# Designing a nanobody against a biotin/lipoyl-containing protein

The target is a biotin/lipoyl-containing protein from Hyphomicrobiales.

Target sequence: MPGLVVSIAVKEGQKVQAGEALATVEAMKMENVLRAERDLVVSEILVSAGDSLAVDTVMMEFASASSDAA

Starting nanobody, numbered sequentially along the chain: QVQLQESGGGLVQAGGSLRLSCAASGRTSNLYAMGWFRQAPGKEREFVTAINWYDGSTNYADSVKGRFTISRDNAKNTAYLQMNSLKPEDTAVYYCAGHVVVREARLRISMYWGQGTQVTVSS

Here is the predicted structure of the unmutated complex.
């Protein structure tokens, strides 16, 4: 029982900095805010708020923020 | 893959204490949270407590608040559950759980379970 998607904090194509919230999930009866480990671009979002998460569920695909050189 | 190994279970009299350990091994760098669930005979597995591996925040089931304390040692990849003031209704198999989040090329989550350790509280 890996969890439940509580919310998605980003949109496809969005640039995020390290530490920015990507999603909130409920796991182990805790809401866990999942944050970017590095600057990145969210290339694809594969889940929606309210979805149950199975083991090894991919929630998002990332691309590097390096294409922006910012 | 993460493997979880519980230890510390046993038989104890009501009012007594036990300390459970859960050691994580394997690809533990992605471990985001660890926690404990328990299952008494004939009942569903229920949440006991969890700790966020990064910020140390905790959550406890109401039935164990004030009696159980979860802690962690990040250097050893080990979570501890101190169980005090034990009651017969705490009798169950206690399962360690680990929440793993991979955030490099994609956001992916997994959960891993230990084999369980028996805790029996006699009246």
């Amino acid at each position: 029982m890996p969890g439940l998607v509580v919310s998605i904090a980003v949109k496809e194509g969005q640039k995020v900095q390290a530490g920015e919230a990507l999603a909130t999930v409920e796991a182990m009866k805790m809401e866990n805010v999942l944050r970017a480990e590095r600057d990145l671009v969210v290339s694809e979002i594969l889940v929606s708020a309210g979805d149950s998460l199975a083991v090894d569920t991919v929630m998002m695909e990332f691309a590097s923020a390096s294409s922006d050189a910012a | 893959q993460v493997q979880l190994q519980e230890s510390g279970g046993g038989l104890v009299q009501a009012g007594g204490s036990l300390r459970l350990s859960c050691a994580a091994s394997g690809r533990t760098s992605n471990l985001y949270a660890m926690g404990w669930f328990r299952q008494a005979p004939g009942k569903e597995r229920e949440f006991v407590t969890a700790i966020n591996w990064y910020d140390g925040s905790t959550n406890y089931a109401d039935s164990v608040k004030g009696r159980f304390t979860i802690s962690r040692d990040n250097a050893k990849n080990t979570a501890y559950l101190q169980m005090n003031s034990l009651k017969p209704e705490d009798t169950a198999v206690y399962y360690c759980a680990g929440h793993v989040v991979v955030r490099e090329a994609r956001l992916r989550i997994s959960m891993y379970w230990g084999q369980g350790t028996q805790v029996t509280v006699s009246s």

All structures and effects on binding described here are computed predictions, not measurements.

## Contacts with the target's backbone

The first design puts phenylalanine in place of Leu107 in the binder's CDR3, and predicted affinity is lower. The leucine rests against target Leu34, Met59, Met60 and Phe62, while its backbone hydrogen-bonds to both methionines. The ring may be too bulky here, but the mutant complex is modelled too uncertainly to tell.

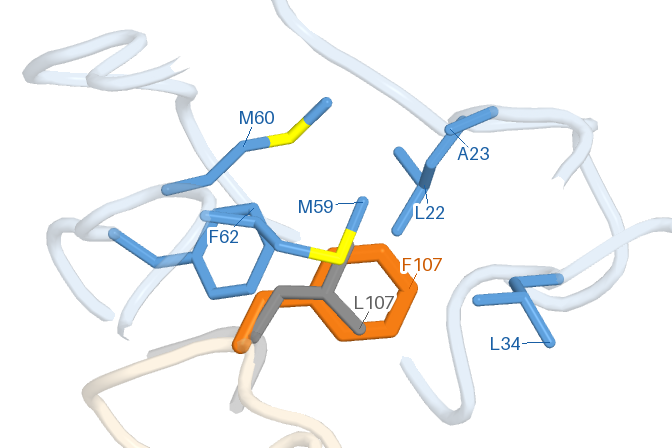
Phenylalanine in place of Leu107 near target Leu34, Met59, Met60 and Phe62, with the old side chain gray, the new one orange and target residues blue. Only one of the repeated predictions is pictured each time, with dashes for its possible hydrogen bonds; only those that persist from model to model count as bonds in the text.

Aspartate in place of Asn59 in CDR2, together with leucine in place of Val101 in CDR3, is predicted to be strongly deleterious. Asn59 hydrogen-bonds to the backbone of target Lys29, and Val101 touches target Leu34. Aspartate lacks asparagine's hydrogen-bond donor and leucine needs more room, but no reliable complex emerges, and either could be responsible.

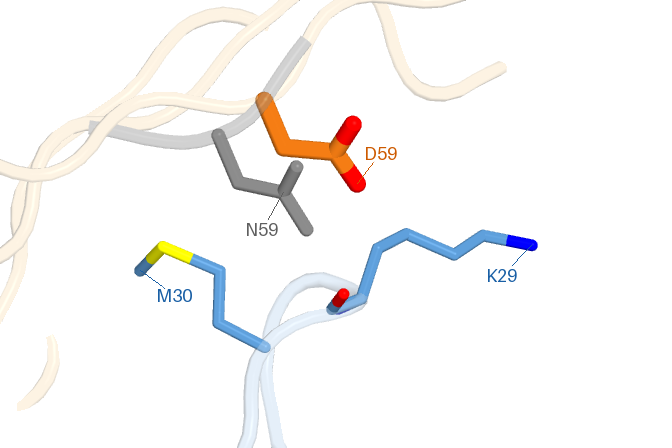
Aspartate in place of Asn59, near target Lys29 and Met30.

## CDR1, CDR2 and the face around target Met30

With asparagine in place of Tyr32 in CDR1, predicted affinity is much higher. The tyrosine lies against target Asn32 and Leu34 and hydrogen-bonds to the backbone of target Val33. The asparagine instead hydrogen-bonds to target Asn32, and binder His99 gains a bond to the backbone of target Pro2. The smaller residue may let the loops settle better. This becomes the running best.

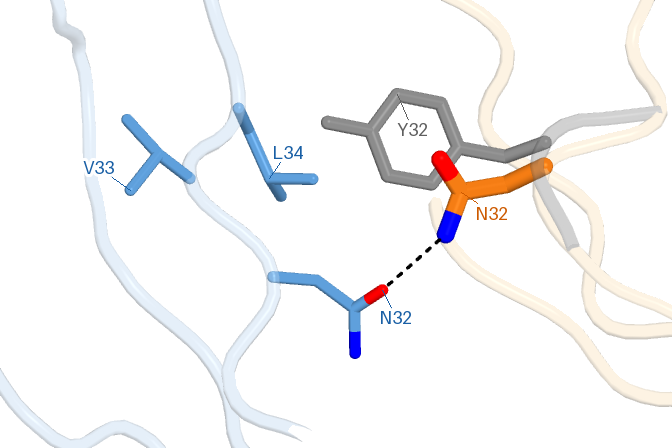
Asparagine in place of Tyr32, beside target Asn32, Val33 and Leu34.

Next come methionine in place of Asn52 and arginine in place of Ser57, both in CDR2. The model finds this design more likely to bind, and both mutations are kept. The old residues only graze the target. Met52 now lies against target Met30 and Asn32, Arg57 reaches the backbone of target Glu31, and binder Asn59 also meets Met30. Longer side chains seem to close a gap, though their contributions cannot be separated.

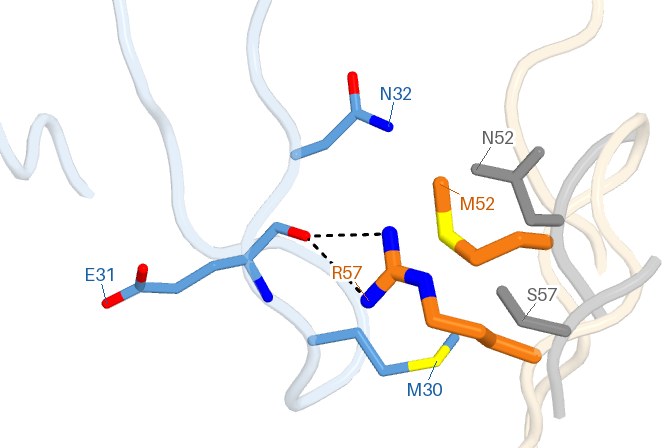
Methionine in place of Asn52 and arginine in place of Ser57, with target Met30, Glu31 and Asn32.

In CDR3, serine in place of Arg106 with leucine in place of Ile109 is predicted to be neutral. Serine gives up a salt bridge to target Glu61 and contact with Val58. Leucine keeps the hydrophobic contacts and adds target Val25, but loses a backbone bond to Thr57. Gains and losses may cancel, and neither mutation is kept.

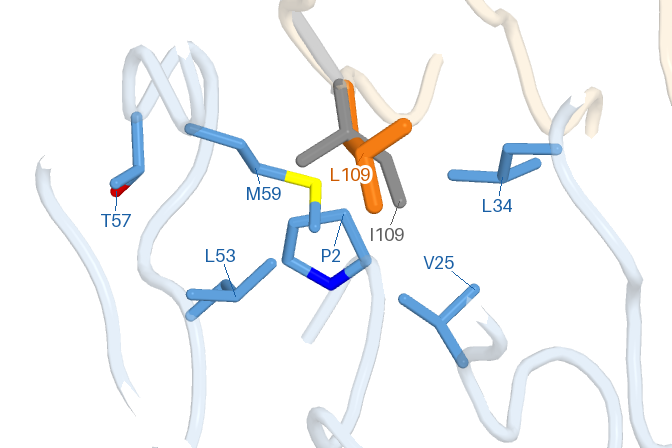
Leucine in place of Ile109, among target Pro2, Val25, Leu53, Thr57 and Met59.

Phenylalanine in place of the binder's Asn32 lowers predicted affinity. The ring covers target Asn32, which the asparagine only brushes in the running best. However, binder His99 loses its bond to target Pro2, and binder Arg108 and Ile109 each lose a contact with target Asp56. As with tyrosine, a ring here may unsettle CDR3.

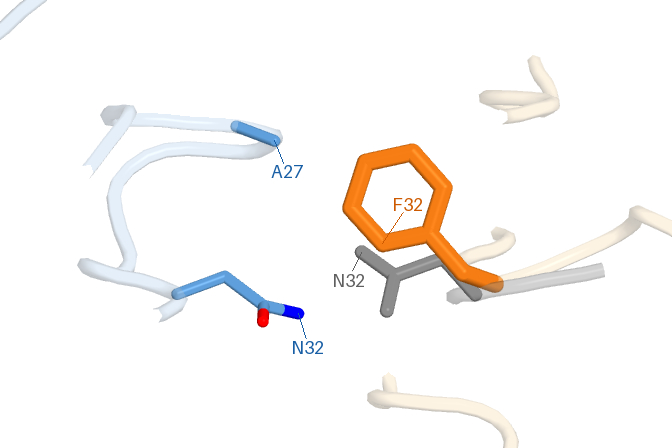
Phenylalanine in place of binder Asn32, near target Ala27 and Asn32.

Leucine in place of Ala33 in CDR1, combined with arginine in place of Glu104 in CDR3, is predicted to be beneficial. Alanine scarcely reaches target Met28, whereas leucine contacts both Met28 and Met30, a good hydrophobic match. Position 104 keeps its backbone bond to target Arg38 despite the charge reversal. Binder Ile109 gains target Val25 and Leu34, while binder Arg103 loses its salt bridge to Glu37. The leucine offers the more visible explanation but is not tested alone. Both join the running best.

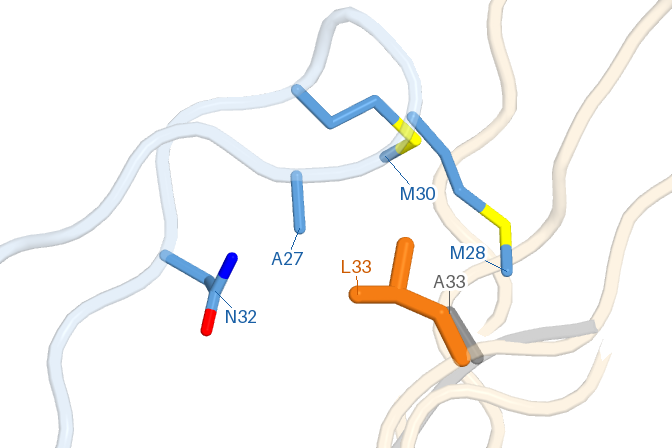
Leucine in place of Ala33, beside target Met28 and Met30.

With leucine in place of Ala50 in CDR2, the nanobody is much less likely to bind, by the model. Alanine already touches target Met28, and leucine adds Met30. But binder Leu33 loses Met30, and binder His99 and Ile109 lose side-chain contact with target Pro2. The extra bulk probably crowds a space that is already filled.

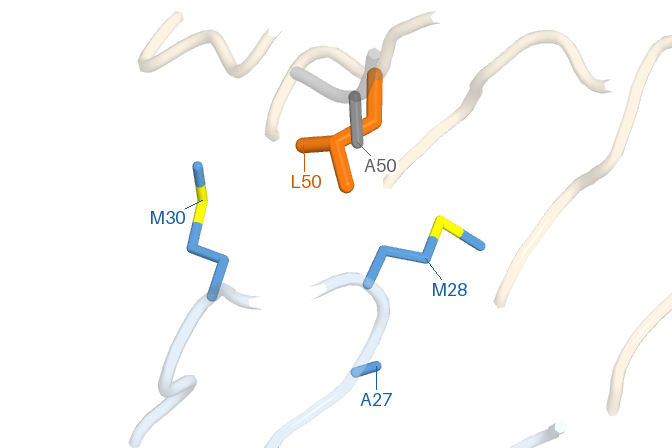
Leucine in place of Ala50, near target Ala27, Met28 and Met30.

## Along CDR3

Tyrosine in place of Ala105 leaves predicted affinity essentially unchanged. Either residue bonds backbone to backbone with target Phe62, and the ring finds no new partner, so the side chain appears to matter little. Alanine stays.

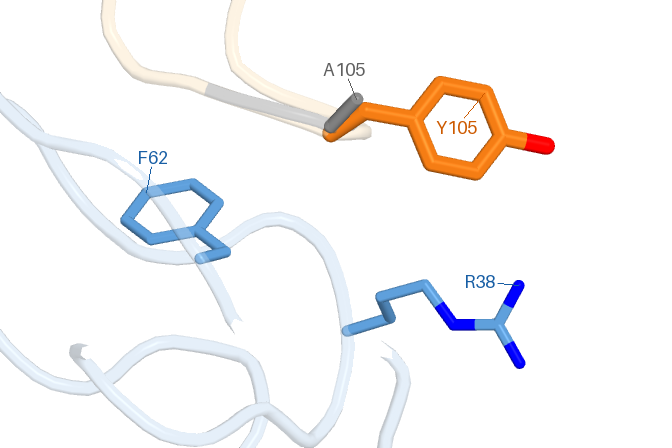
Tyrosine in place of Ala105, near target Arg38 and Phe62.

Predicted affinity falls with tyrosine in place of Ser110. The ring still touches target Asp56, but serine's hydrogen bond to it is gone, and neighbouring Ile109 loses target Pro2 and Leu34. A short hydroxyl side chain seems better placed for this aspartate.

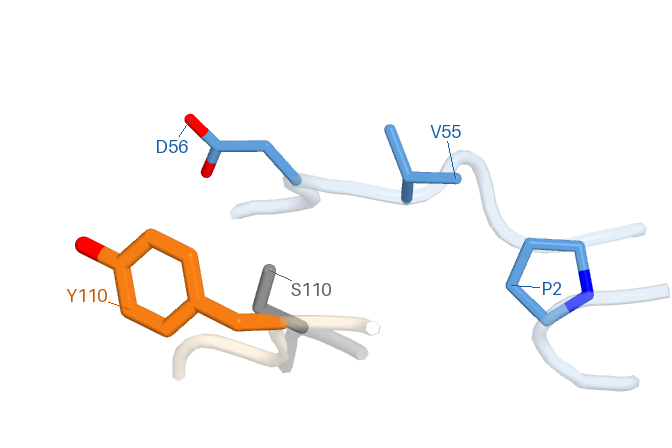
Tyrosine in place of Ser110, near target Pro2, Val55 and Asp56.

Tryptophan in place of Arg103 gives much lower predicted affinity. Arginine touches target Glu37 and hydrogen-bonds to the backbone of Arg35. Tryptophan trades that bond for one to Glu37 and spreads over target Leu22, Ala36, Leu40 and Phe62, while binder Leu107 loses Leu22. The broader contact may come at the cost of the loop's fit.

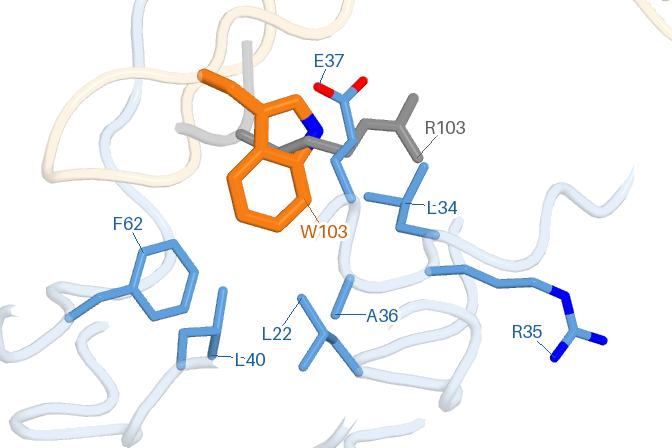
Tryptophan in place of Arg103, among target Leu22, Arg35, Ala36, Glu37, Leu40 and Phe62.

## The methionine patch and the CDR3 strand

Methionine in place of Gly35 in CDR1, with leucine in place of Arg57 in CDR2, is predicted to be deleterious. Met35 reaches target Met28, which glycine hardly meets, but binder Leu33 loses both Met28 and Met30. Leu57 still touches target Met30 but gives up the bond to the Glu31 backbone. Either loss could account for the result.

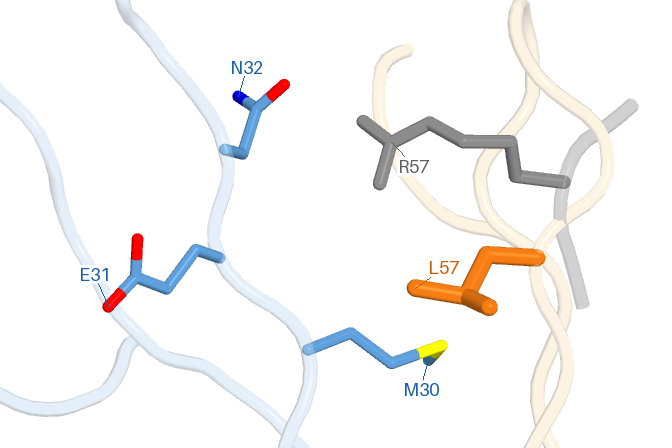
Leucine in place of Arg57, beside target Met30, Glu31 and Asn32.

A design with leucine in place of both Arg106 and Arg108 in CDR3 is less likely to bind, by the model. The leucines still touch the target, but the salt bridges to its Glu61 and Asp56 vanish, and binder Arg103 regaining its bridge to Glu37 does not appear to compensate. Since the earlier design with Ser106 is neutral, Arg108 may matter more, though neither is isolated.

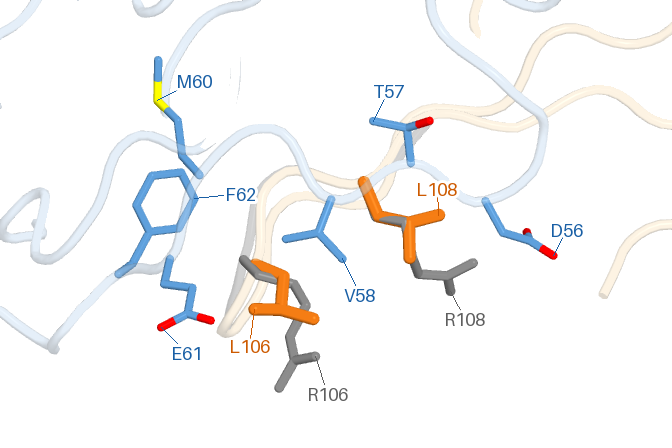
Leucine in place of Arg106 and Arg108, along target Asp56, Val58 and Glu61.

Glutamate in place of Gly35 lowers predicted affinity. Like glycine, it makes little contact with target Met28, yet binder Leu33 loses Met28 and Met30, and framework Phe37 loses Met28. Leu33 suffers the same loss in the design with Met35, suggesting that a long side chain here, charged or not, disturbs the patch.

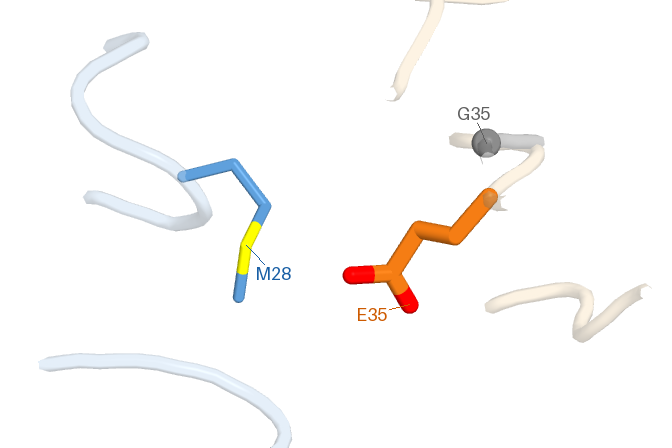
Glutamate in place of Gly35, near target Met28.

Phenylalanine in place of binder Asn32, now with valine in place of His99 in CDR3, is predicted to be neutral. The ring exchanges a hydrogen bond to target Asn32 for contact with that residue and Leu34. Valine loses histidine's hold on target Pro2 and Ala27. A smaller residue at 99 may accommodate the ring, but the running best has also changed since Phe32 was tried alone. Neither mutation is kept.

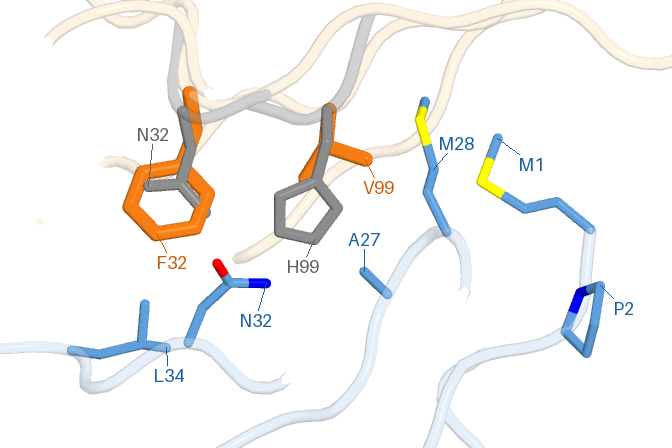
Valine in place of His99 and phenylalanine in place of binder Asn32, near target Pro2, Ala27, Asn32 and Leu34.

Proline in place of Leu107 in CDR3 is predicted to be strongly deleterious. Side-chain contacts with target Leu22, Leu34 and Met59 disappear, as does the backbone bond to Met60. Proline has no amide hydrogen and a short reach, so it probably weakens both strand pairing and hydrophobic burial.

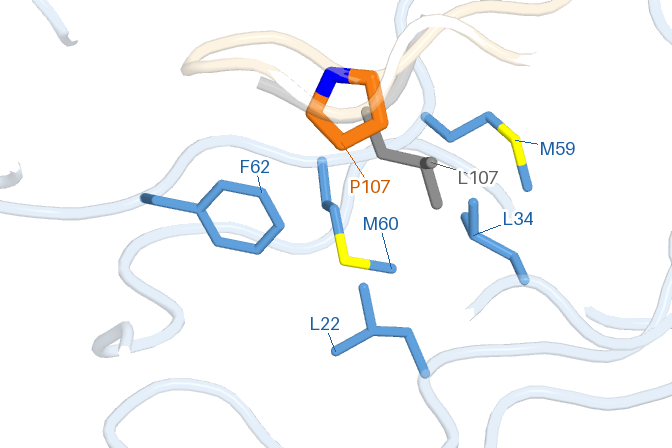
Proline in place of Leu107, among target Leu22, Leu34, Met59, Met60 and Phe62.

## What the target wants from a binder

The best design overall carries Asn32, Leu33, Met52, Arg57 and Arg104. Its interface is confidently modelled, and its predicted affinity is much higher than the starting nanobody's.

Final sequence: QVQLQESGGGLVQAGGSLRLSCAASGRTSNLNLMGWFRQAPGKEREFVTAIMWYDGRTNYADSVKGRFTISRDNAKNTAYLQMNSLKPEDTAVYYCAGHVVVRRARLRISMYWGQGTQVTVSS

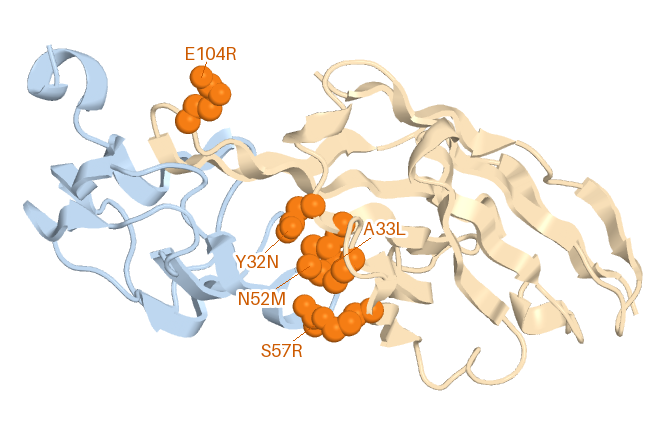
The final complex, with the target pale blue, the binder pale orange and side chains that differ from the start as orange spheres.

The predictions favor a CDR3 that pairs its backbone with the target between Asp56 and Phe62, with aliphatic side chains at binder positions 107 and 109 against target Leu34 and Met59. Around this core they favor polar partners: Arg103 for the backbone of target Arg35, Ser110 for Asp56, and positive charge facing Asp56 and Glu61, perhaps chiefly Arg108. Binder position 105 tolerates either alanine or tyrosine.

Around target Met28 and Met30, the favored designs combine hydrophobic Leu33 and Met52 with Arg57 and Asn59, which bond to the target's backbone. Small residues are preferred at binder positions 35 and 50, and asparagine at 32.

The predictions argue against proline at 107, rings at 103, 107 or 110, and a ring at 32 while His99 is present. Above all, they disfavor bulk that gains contacts by taking them from its neighbours.